# Fitting a nanobody to a charge-rimmed hydrophobic patch

The site on this bacterial DUF1428 domain-containing protein posed a mixed chemical problem. Aromatic rings and methionines formed a greasy surface, bordered by positively charged side chains and accessible backbone. A binder had to cover the nonpolar surface without leaving those polar groups deprived of partners.

Target sequence: MAYYDFAVIPVRTSNLAAYRKMVKQGAAAWKRCGALEYVEAIGDGLTPGKRTSFPRSVKAKPDETVGVALLKFKNKAARNKAWKLIMKDPFMNQFDGKTMPFDGKRMFFGGFKPIGGF

Starting nanobody: QVQLVETGGGLVQTGGSLRLSCKASGRTDDIFTTGWFRQAPGKERDFVAKIARLFGVTTYADSVKGRFTISRDNASNMVYLLMNNLKPEDTAVYYCAAIDIPRSNTDSESAYDYWGQGTQVTVSS

The predicted pose of the binder on its target:
Amino acid sequence: MAYYDFAVIPVRTSNLAAYRKMVKQGAAAWKRCGALEYVEAIGDGLTPGKRTSFPRSVKAKPDETVGVALLKFKNKAARNKAWKLIMKDPFMNQFDGKTMPFDGKRMFFGGFKPIGGF
Amino acid sequence: QVQLVETGGGLVQTGGSLRLSCKASGRTDDIFTTGWFRQAPGKERDFVAKIARLFGVTTYADSVKGRFTISRDNASNMVYLLMNNLKPEDTAVYYCAAIDIPRSNTDSESAYDYWGQGTQVTVSS
């Protein structure tokens, strides 16, 4: 049964070009690590509201937008293996210098089992 | 398949410093997050700090922020907890713990799969 990871990421609007470049490199890396699909999308007209929302979930600042990421794997075992591989992939070297185009402390992610769809 | 061994505990005076070490062995490339917990006599085991491989993200309990620093040495499979400005209420058995499944927001002891035996830290008045 397929297995999915979803992430919600605060992205400073001034960093969008760097973020797009990272996504391109990340697409190649996740494919090398066995991901079946990798999608990144940026929020369009999202508002924080006063309760729960995409912006509030990551404590987005006024100069930030929200990115969402999807990874699809063949199964949970393939997902866990892909994570081990990506942590060794040269793609991850770009994050050691605190030069990443998003806030890693506020982002969140996890694994999901599919329940339906096409 | 991961073993964790803590070292560096001991007796120290209030205001002093101590550095704890956590050495991982076994399938260490499987470790995603390493954390420190502590348990004072008669109390529940409490979260102290964690460090994730993803982006090097660190998280601290409010009671230790600004005084404790967690760090990782990838070459040696060591995780350190530098404890400065120690107080008597920091007296506890300190445990190293690890997670080998990637996920965020892992400051609960129930999220950790592997545990060390603990090392005693005693802070005298």
């Amino acid at each position: 049964m397929a297995y999915y990871d979803f992430a919600v990421i605060p992205v400073r609007t001034s960093n969008l070009a760097a973020y797009r470049k990272m996504v391109k490199q990340g697409a190649a890396a996740w494919k090398r690590c066995g991901a079946l699909e990798y999608v990144e999308a940026i929020g369009d007209g999202l508002t924080p509201g006063k309760r729960t929302s995409f912006p509030r979930s990551v404590k987005a600042k006024p100069d930030e937008t929200v990115g969402v990421a999807l990874l699809k794997f063949k199964n949970k075992a393939a997902r866990n293996k892909a994570w081990k591989l990506i942590m060794k992939d040269p793609f991850m070297n770009q994050f050691d210098g605190k030069t990443m185009p998003f806030d890693g402390k506020r982002m969140f992610f996890g694994g999901f089992k599919p329940i339906g769809g096409f | 398949q991961v073993q964790l061994v803590e070292t560096g505990g001991g007796l120290v005076q209030t205001g002093g410093s101590l550095r704890l070490s956590c050495k991982a062995s076994g399938r260490t490339d499987d470790i995603f997050t390493t954390g420190w917990f502590r348990q004072a006599p008669g109390k529940e085991r409490d979260f102290v700090a964690k460090i994730a491989r993803l982006f090097g993200v660190t998280t601290y309990a409010d009671s230790v922020k600004g005084r404790f620093t967690i760090s990782r040495d990838n070459a040696s499979n060591m995780v350190y907890l530098l404890m400065n400005n120690l107080k008597p209420e920091d007296t506890a058995v300190y445990y190293c713990a690890a997670i080998d499944i990637p996920r965020s927001n892992t400051d609960s002891e129930s999220a950790y799969d592997y545990w060390g035996q603990g090392t005693q830290v005693t802070v005298s008045s």

All structures and outcomes here were computed by prediction rather than measured in an assay. Residues are numbered sequentially along each chain, not by an antibody scheme.

Initially, the binder's CDR1 loop paired Asp29 and Asp30 with target Lys88 and Lys84. CDR2 laid Leu54 and Phe55 on the greasy surface, while Pro102 and Ser104 of CDR3 met target Phe109. All substitutions below were in the binder.

## 1. Position 103

Alanine in place of Arg103 improved predicted affinity. Both CDR3 side chains only grazed target Phe109, so direct contacts did not explain the gain. Removing a positive charge near a basic surface may have helped. This mutant became the working design.

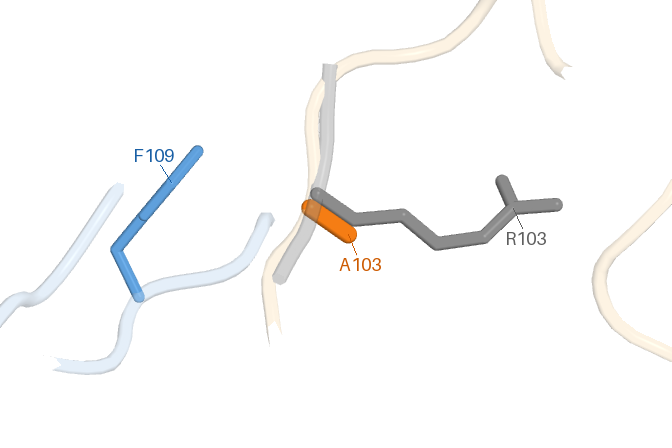
Alanine (new, orange) in place of Arg103 (old, gray), beside target Phe109 (blue). Only one of the repeated predictions is pictured each time, with dashes for its possible hydrogen bonds; a bond that most other predictions lack is treated as absent in the text.

## 2. Positions 53, 101, 102 and 103

According to the prediction, aspartate, threonine, leucine and valine in place of Arg53, Ile101, Pro102 and Ala103 made the binder far worse at holding the target. Arg53 had rested on target Met87, and Pro102 on target Arg79, Trp83 and Phe109. The mutant could not be placed reliably, leaving the cause unresolved.

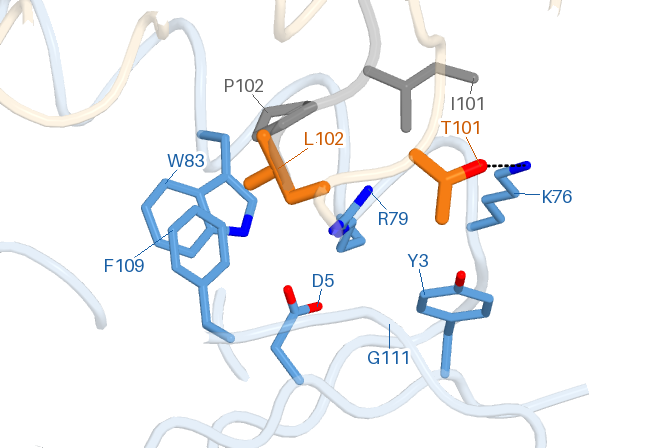
Leucine and threonine in place of Pro102 and Ile101, with target Arg79, Trp83 and Phe109.

## 3. Positions 52, 56, 101 and 106

Benchmarked against the working design, the mutant with arginine, serine, glutamate and serine in place of Ala52, Gly56, Ile101 and Thr106 ranked higher for predicted binding. Unlike alanine, Arg52 in CDR2 reached the target, hydrogen-bonding to its Gly104 backbone and lying against its Phe109. In CDR3, Glu101 formed a salt bridge with target Arg79, which isoleucine had only brushed. Neither serine made lasting contact. All four substitutions were carried forward, their separate contributions unresolved.

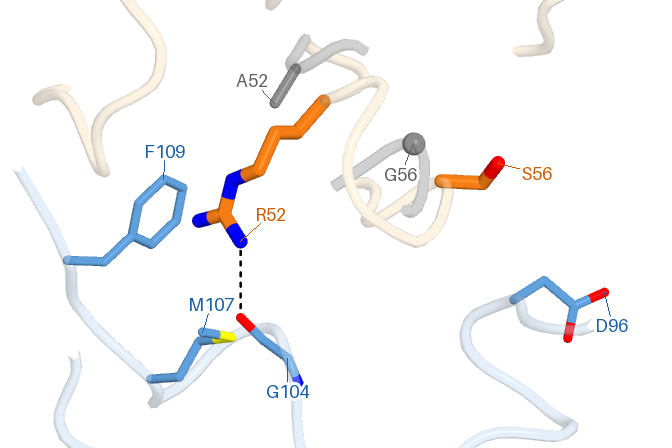
Arginine and serine in place of Ala52 and Gly56, with target Asp96, Gly104, Met107 and Phe109.

## 4. Positions 29, 30, 52 and 57

Modelling suggested that glycine, glutamate, lysine and serine in place of Asp29, Asp30, Arg52 and Val57 greatly hindered recognition. Gly29 lost the salt bridge to target Lys88, although Glu30 preserved the one to target Lys84. Lys52 made no steady contact, and Ser57 only skimmed target Gly104 and Lys105, where valine had packed. Several losses may have added up.

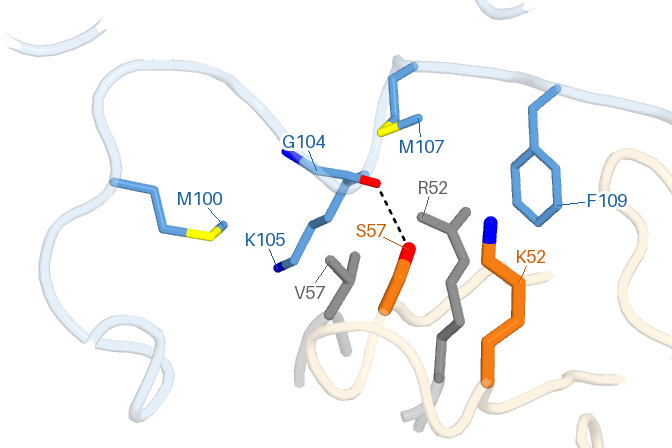
Serine and lysine in place of Val57 and Arg52, with target Gly104, Lys105 and Phe109.

## 5. Position 52

Histidine in place of Arg52 sharply weakened predicted affinity. The ring still lay against target Phe109, but the hydrogen bond to target Gly104 disappeared. Histidine is shorter and mostly neutral, so packing apparently could not replace arginine's reach or charge.

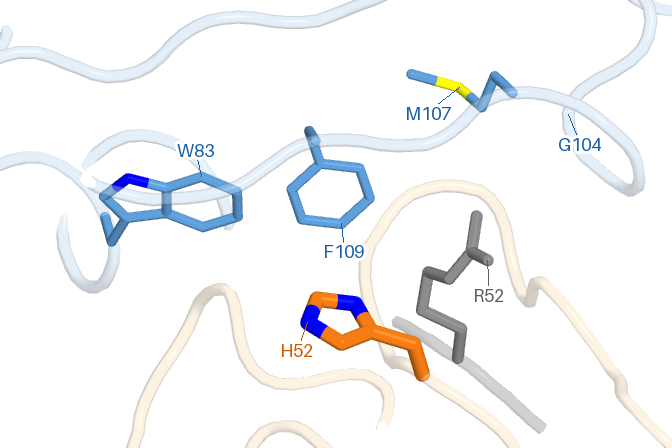
Histidine in place of Arg52, with target Trp83, Gly104, Met107 and Phe109.

## 6. Positions 53, 54, 55 and 101

Serine, valine, asparagine and aspartate in place of Arg53, Leu54, Phe55 and Glu101 were predicted to make the binder much worse at holding the target. Leu54 had covered target Trp83, Met87, Met92 and Phe109, while Phe55 had nestled among target residues including Phe95, Met100 and Phe102. No trustworthy arrangement emerged for the mutant. Lost hydrophobic bulk was a plausible cause, though it was not tested separately.

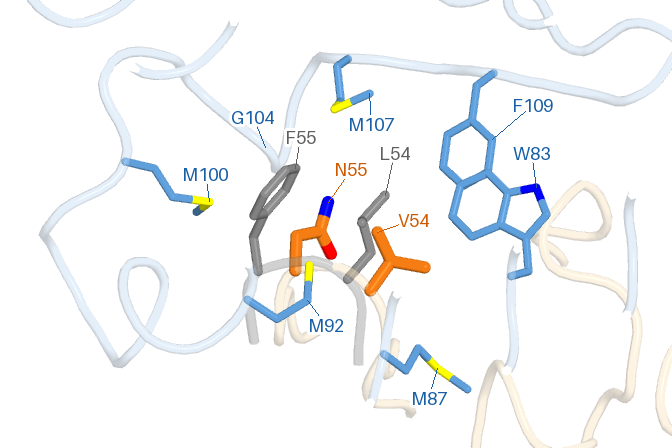
Asparagine and valine in place of Phe55 and Leu54, with target Trp83, Met87, Met92 and Met100.

## 7. Positions 29, 32, 52 and 58

With alanine, tyrosine, serine and leucine in place of Asp29, Phe32, Arg52 and Thr58, the mutant ranked far below the working design for predicted binding. The salt bridge to target Lys88 vanished, as did both Arg52 contacts. Tyr32 only brushed target Trp83 and Met87, which phenylalanine had pressed against. Position 58 remained marginal, and no single substitution could be blamed.

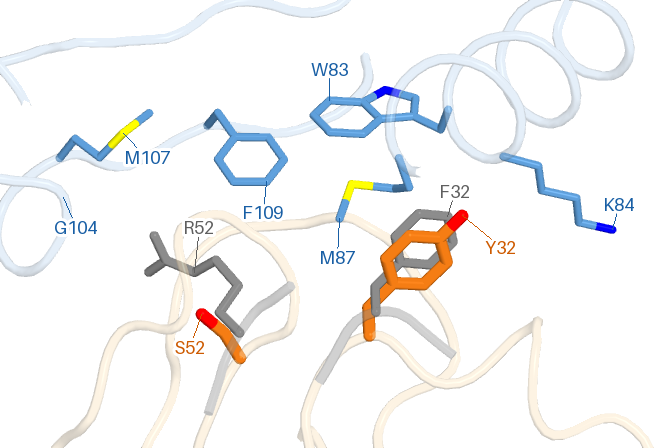
Tyrosine and serine in place of Phe32 and Arg52, with target Trp83, Met87, Gly104 and Phe109.

## 8. Position 56

The model suggested that aspartate in place of Ser56 had little effect on recognition. Neither CDR2 side chain engaged the target steadily, which probably explained the tolerance. The working design kept serine.

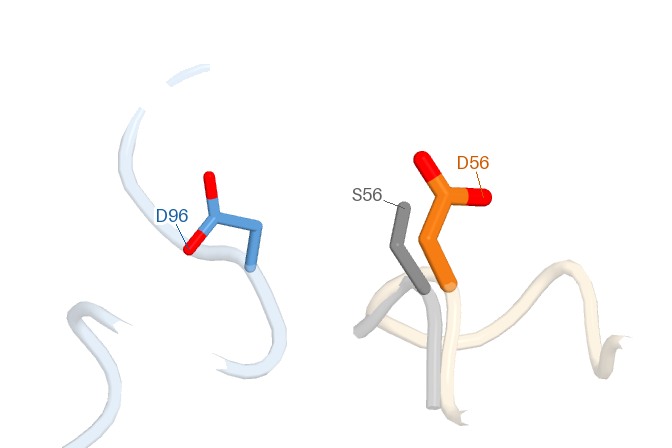
Aspartate in place of Ser56, with target Asp96.

## 9. Position 101

Threonine in place of Glu101 left predicted affinity about as it was. The salt bridge to target Arg79 disappeared with nothing replacing it, so that pairing seemed dispensable in this background. Exposed salt bridges often contribute little because water competes for both charges. Glutamate stayed.

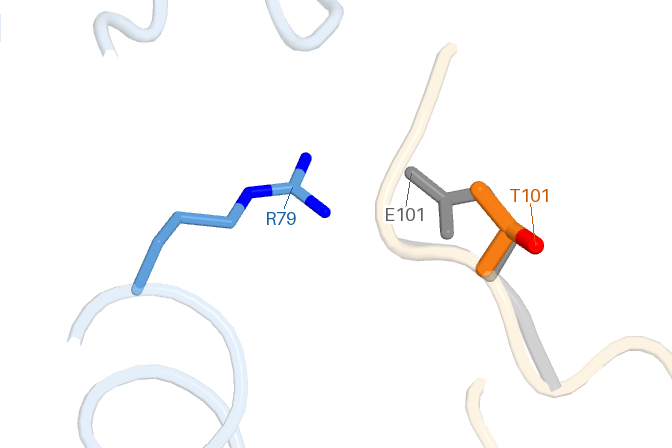
Threonine in place of Glu101, with target Arg79.

## 10. Position 105

According to the prediction, glutamine in place of Asn105 made the binder better at holding the target. Neither CDR3 amide made lasting contact. Elsewhere, binder Phe55 gained packing against target Met107 but lost target Met22, Met92 and a backbone hydrogen bond to target Gly97. These shifts offered no clear explanation. Gln105 joined the working design.

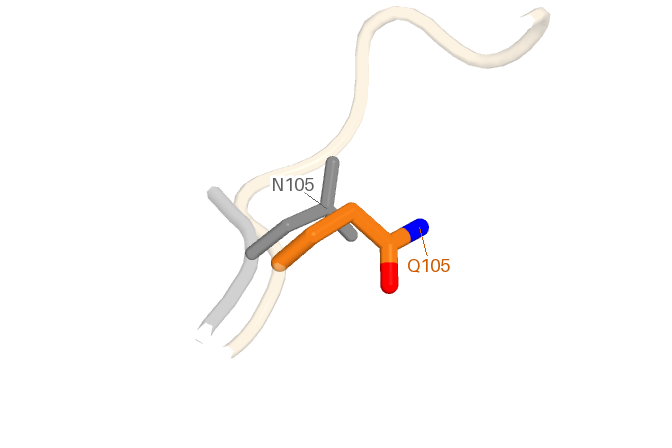
Glutamine in place of Asn105, with no target residue near enough to draw.

## 11. Positions 29, 58, 103 and 104

Against the working design, the mutant with glycine, alanine, valine and glutamine in place of Asp29, Thr58, Ala103 and Ser104 ranked far lower for predicted binding. Salt bridges to target Lys88 and Arg79 were lost, along with Ala103's packing against target Gly110. Gln104 still hydrogen-bonded to the target's backbone but lacked serine's backbone-to-backbone bond with target Phe109. Larger residues may have fitted this strand poorly, although their effect was not isolated.

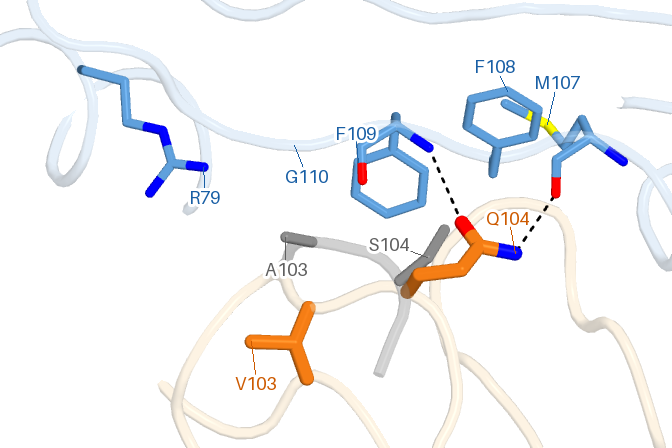
Glutamine and valine in place of Ser104 and Ala103, with target Met107, Phe108, Phe109 and Gly110.

## 12. Position 101

Threonine in place of Glu101, now alongside Gln105, hindered recognition in the model. The salt bridge to target Arg79 disappeared again, and binder Phe32 traded target Lys84 for Phe109. Since the same substitution had been neutral earlier, glutamate's value apparently depended on the surrounding loop.

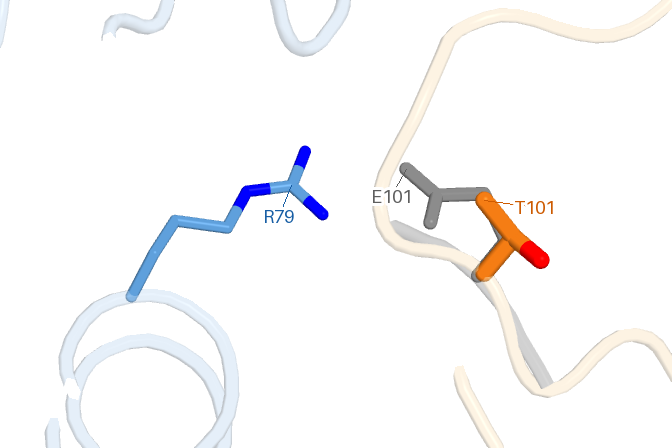
Threonine in place of Glu101, beside target Arg79.

## 13. Position 54

Isoleucine in place of Leu54 weakened predicted affinity. Both isomers touched target Trp83, Met87, Met92 and Phe109, so the partners alone did not explain the drop. Branching nearer the backbone may have spoiled the fit.

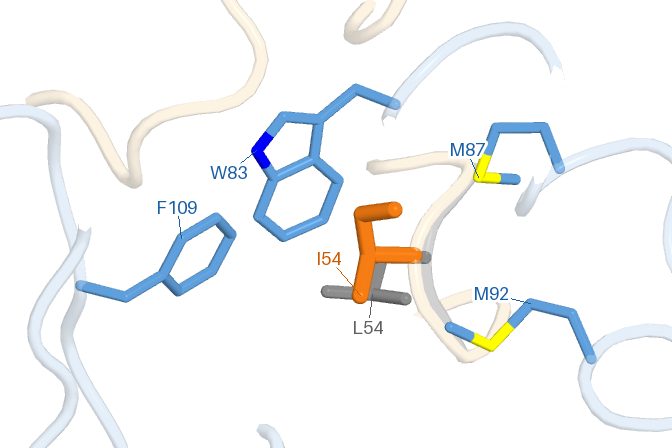
Isoleucine in place of Leu54, with target Trp83, Met87, Met92 and Phe109.

## 14. Position 52

Lysine in place of Arg52 was predicted to leave the binder about as good at holding the target. Lysine lacked arginine's contacts with target Gly104 and Phe109, and binder Ser104 lost its hydrogen bonds to the strand. Given the histidine result, a long, positive side chain perhaps mattered more than any particular contact. Arginine was retained.

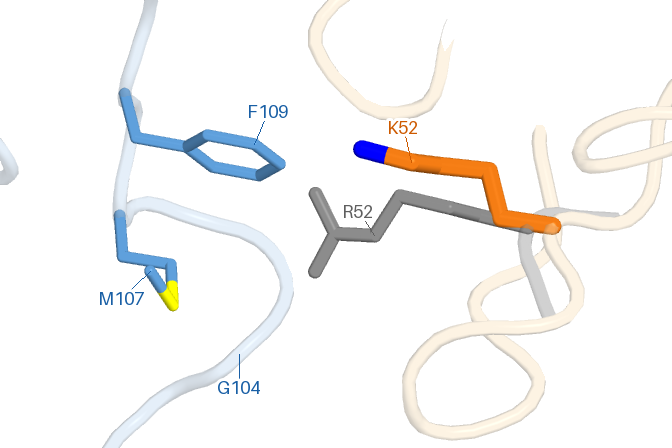
Lysine in place of Arg52, with target Gly104, Met107 and Phe109.

## 15. Position 102

The mutant with isoleucine in place of Pro102 ranked below the working design for predicted binding. Proline had rested on target Arg79 and Trp83, whereas isoleucine met Trp83 and Phe109. Binder Arg52 lost both its contacts, and Leu54 lost target Met87. Proline's ring may have held CDR3 in a shape that accommodated CDR2.

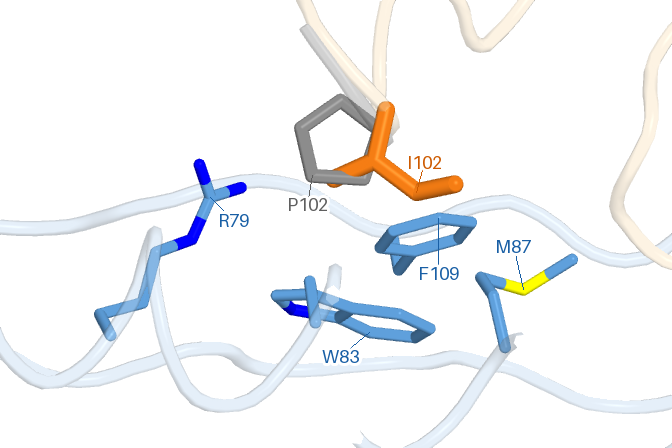
Isoleucine in place of Pro102, with target Arg79, Trp83, Met87 and Phe109.

## 16. Positions 99, 103, 109 and 113

Modelling suggested that leucine, aspartate, alanine and asparagine in place of Ile99, Ala103, Glu109 and Asp113 hindered recognition. Of these CDR3 positions, only 103 touched the target, and aspartate there gave up target Gly110 while merely grazing Phe109. That made it a suspect, though the others could have acted indirectly.

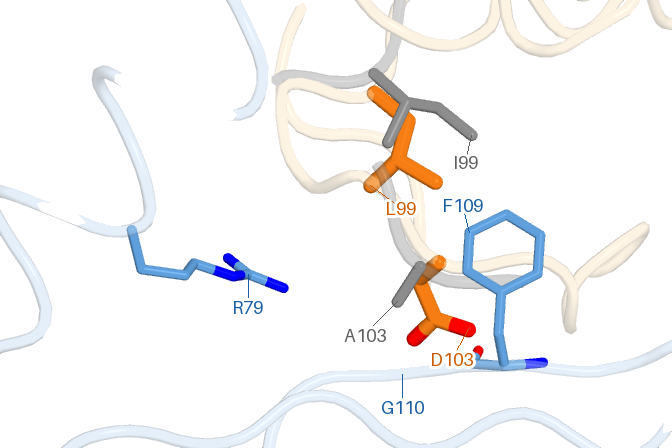
Aspartate and leucine in place of Ala103 and Ile99, with target Arg79, Phe109 and Gly110.

## What the target wanted

Mutant 10 was the best design, ranking far above the start for predicted binding, with a confidently modelled interface. It carried the new residues Arg52, Ser56, Glu101, Ala103, Gln105 and Ser106.

Final sequence: QVQLVETGGGLVQTGGSLRLSCKASGRTDDIFTTGWFRQAPGKERDFVAKIRRLFSVTTYADSVKGRFTISRDNASNMVYLLMNNLKPEDTAVYYCAAIDEPASQSDSESAYDYWGQGTQVTVSS

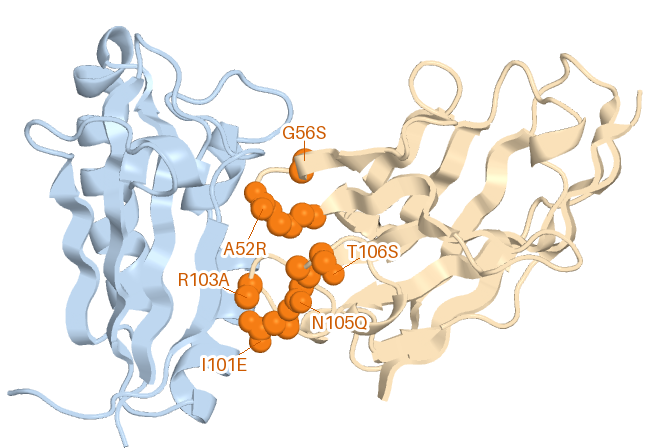
The final complex, with the target pale blue, the binder pale orange and the substituted side chains as orange spheres.

The predictions favored a hydrophobic centre, with binder Phe32, Leu54 and Phe55 covering the target's aromatics and methionines, beside a long, positive residue at 52. In CDR3 they favored proline at 102, small residues at 103 and 104 against the target's strand, and, for unclear reasons, glutamine at 105. Acidic residues at 29, 30 and 101 matched the basic rim, although the benefit at 101 depended on context.

Changes to avoid, by these predictions, included histidine at 52, isoleucine at 54 or 102, and arginine at 103. Less certainly, because they came only in combinations, the same applied to removing the acid at 29, making 55 polar or enlarging 104.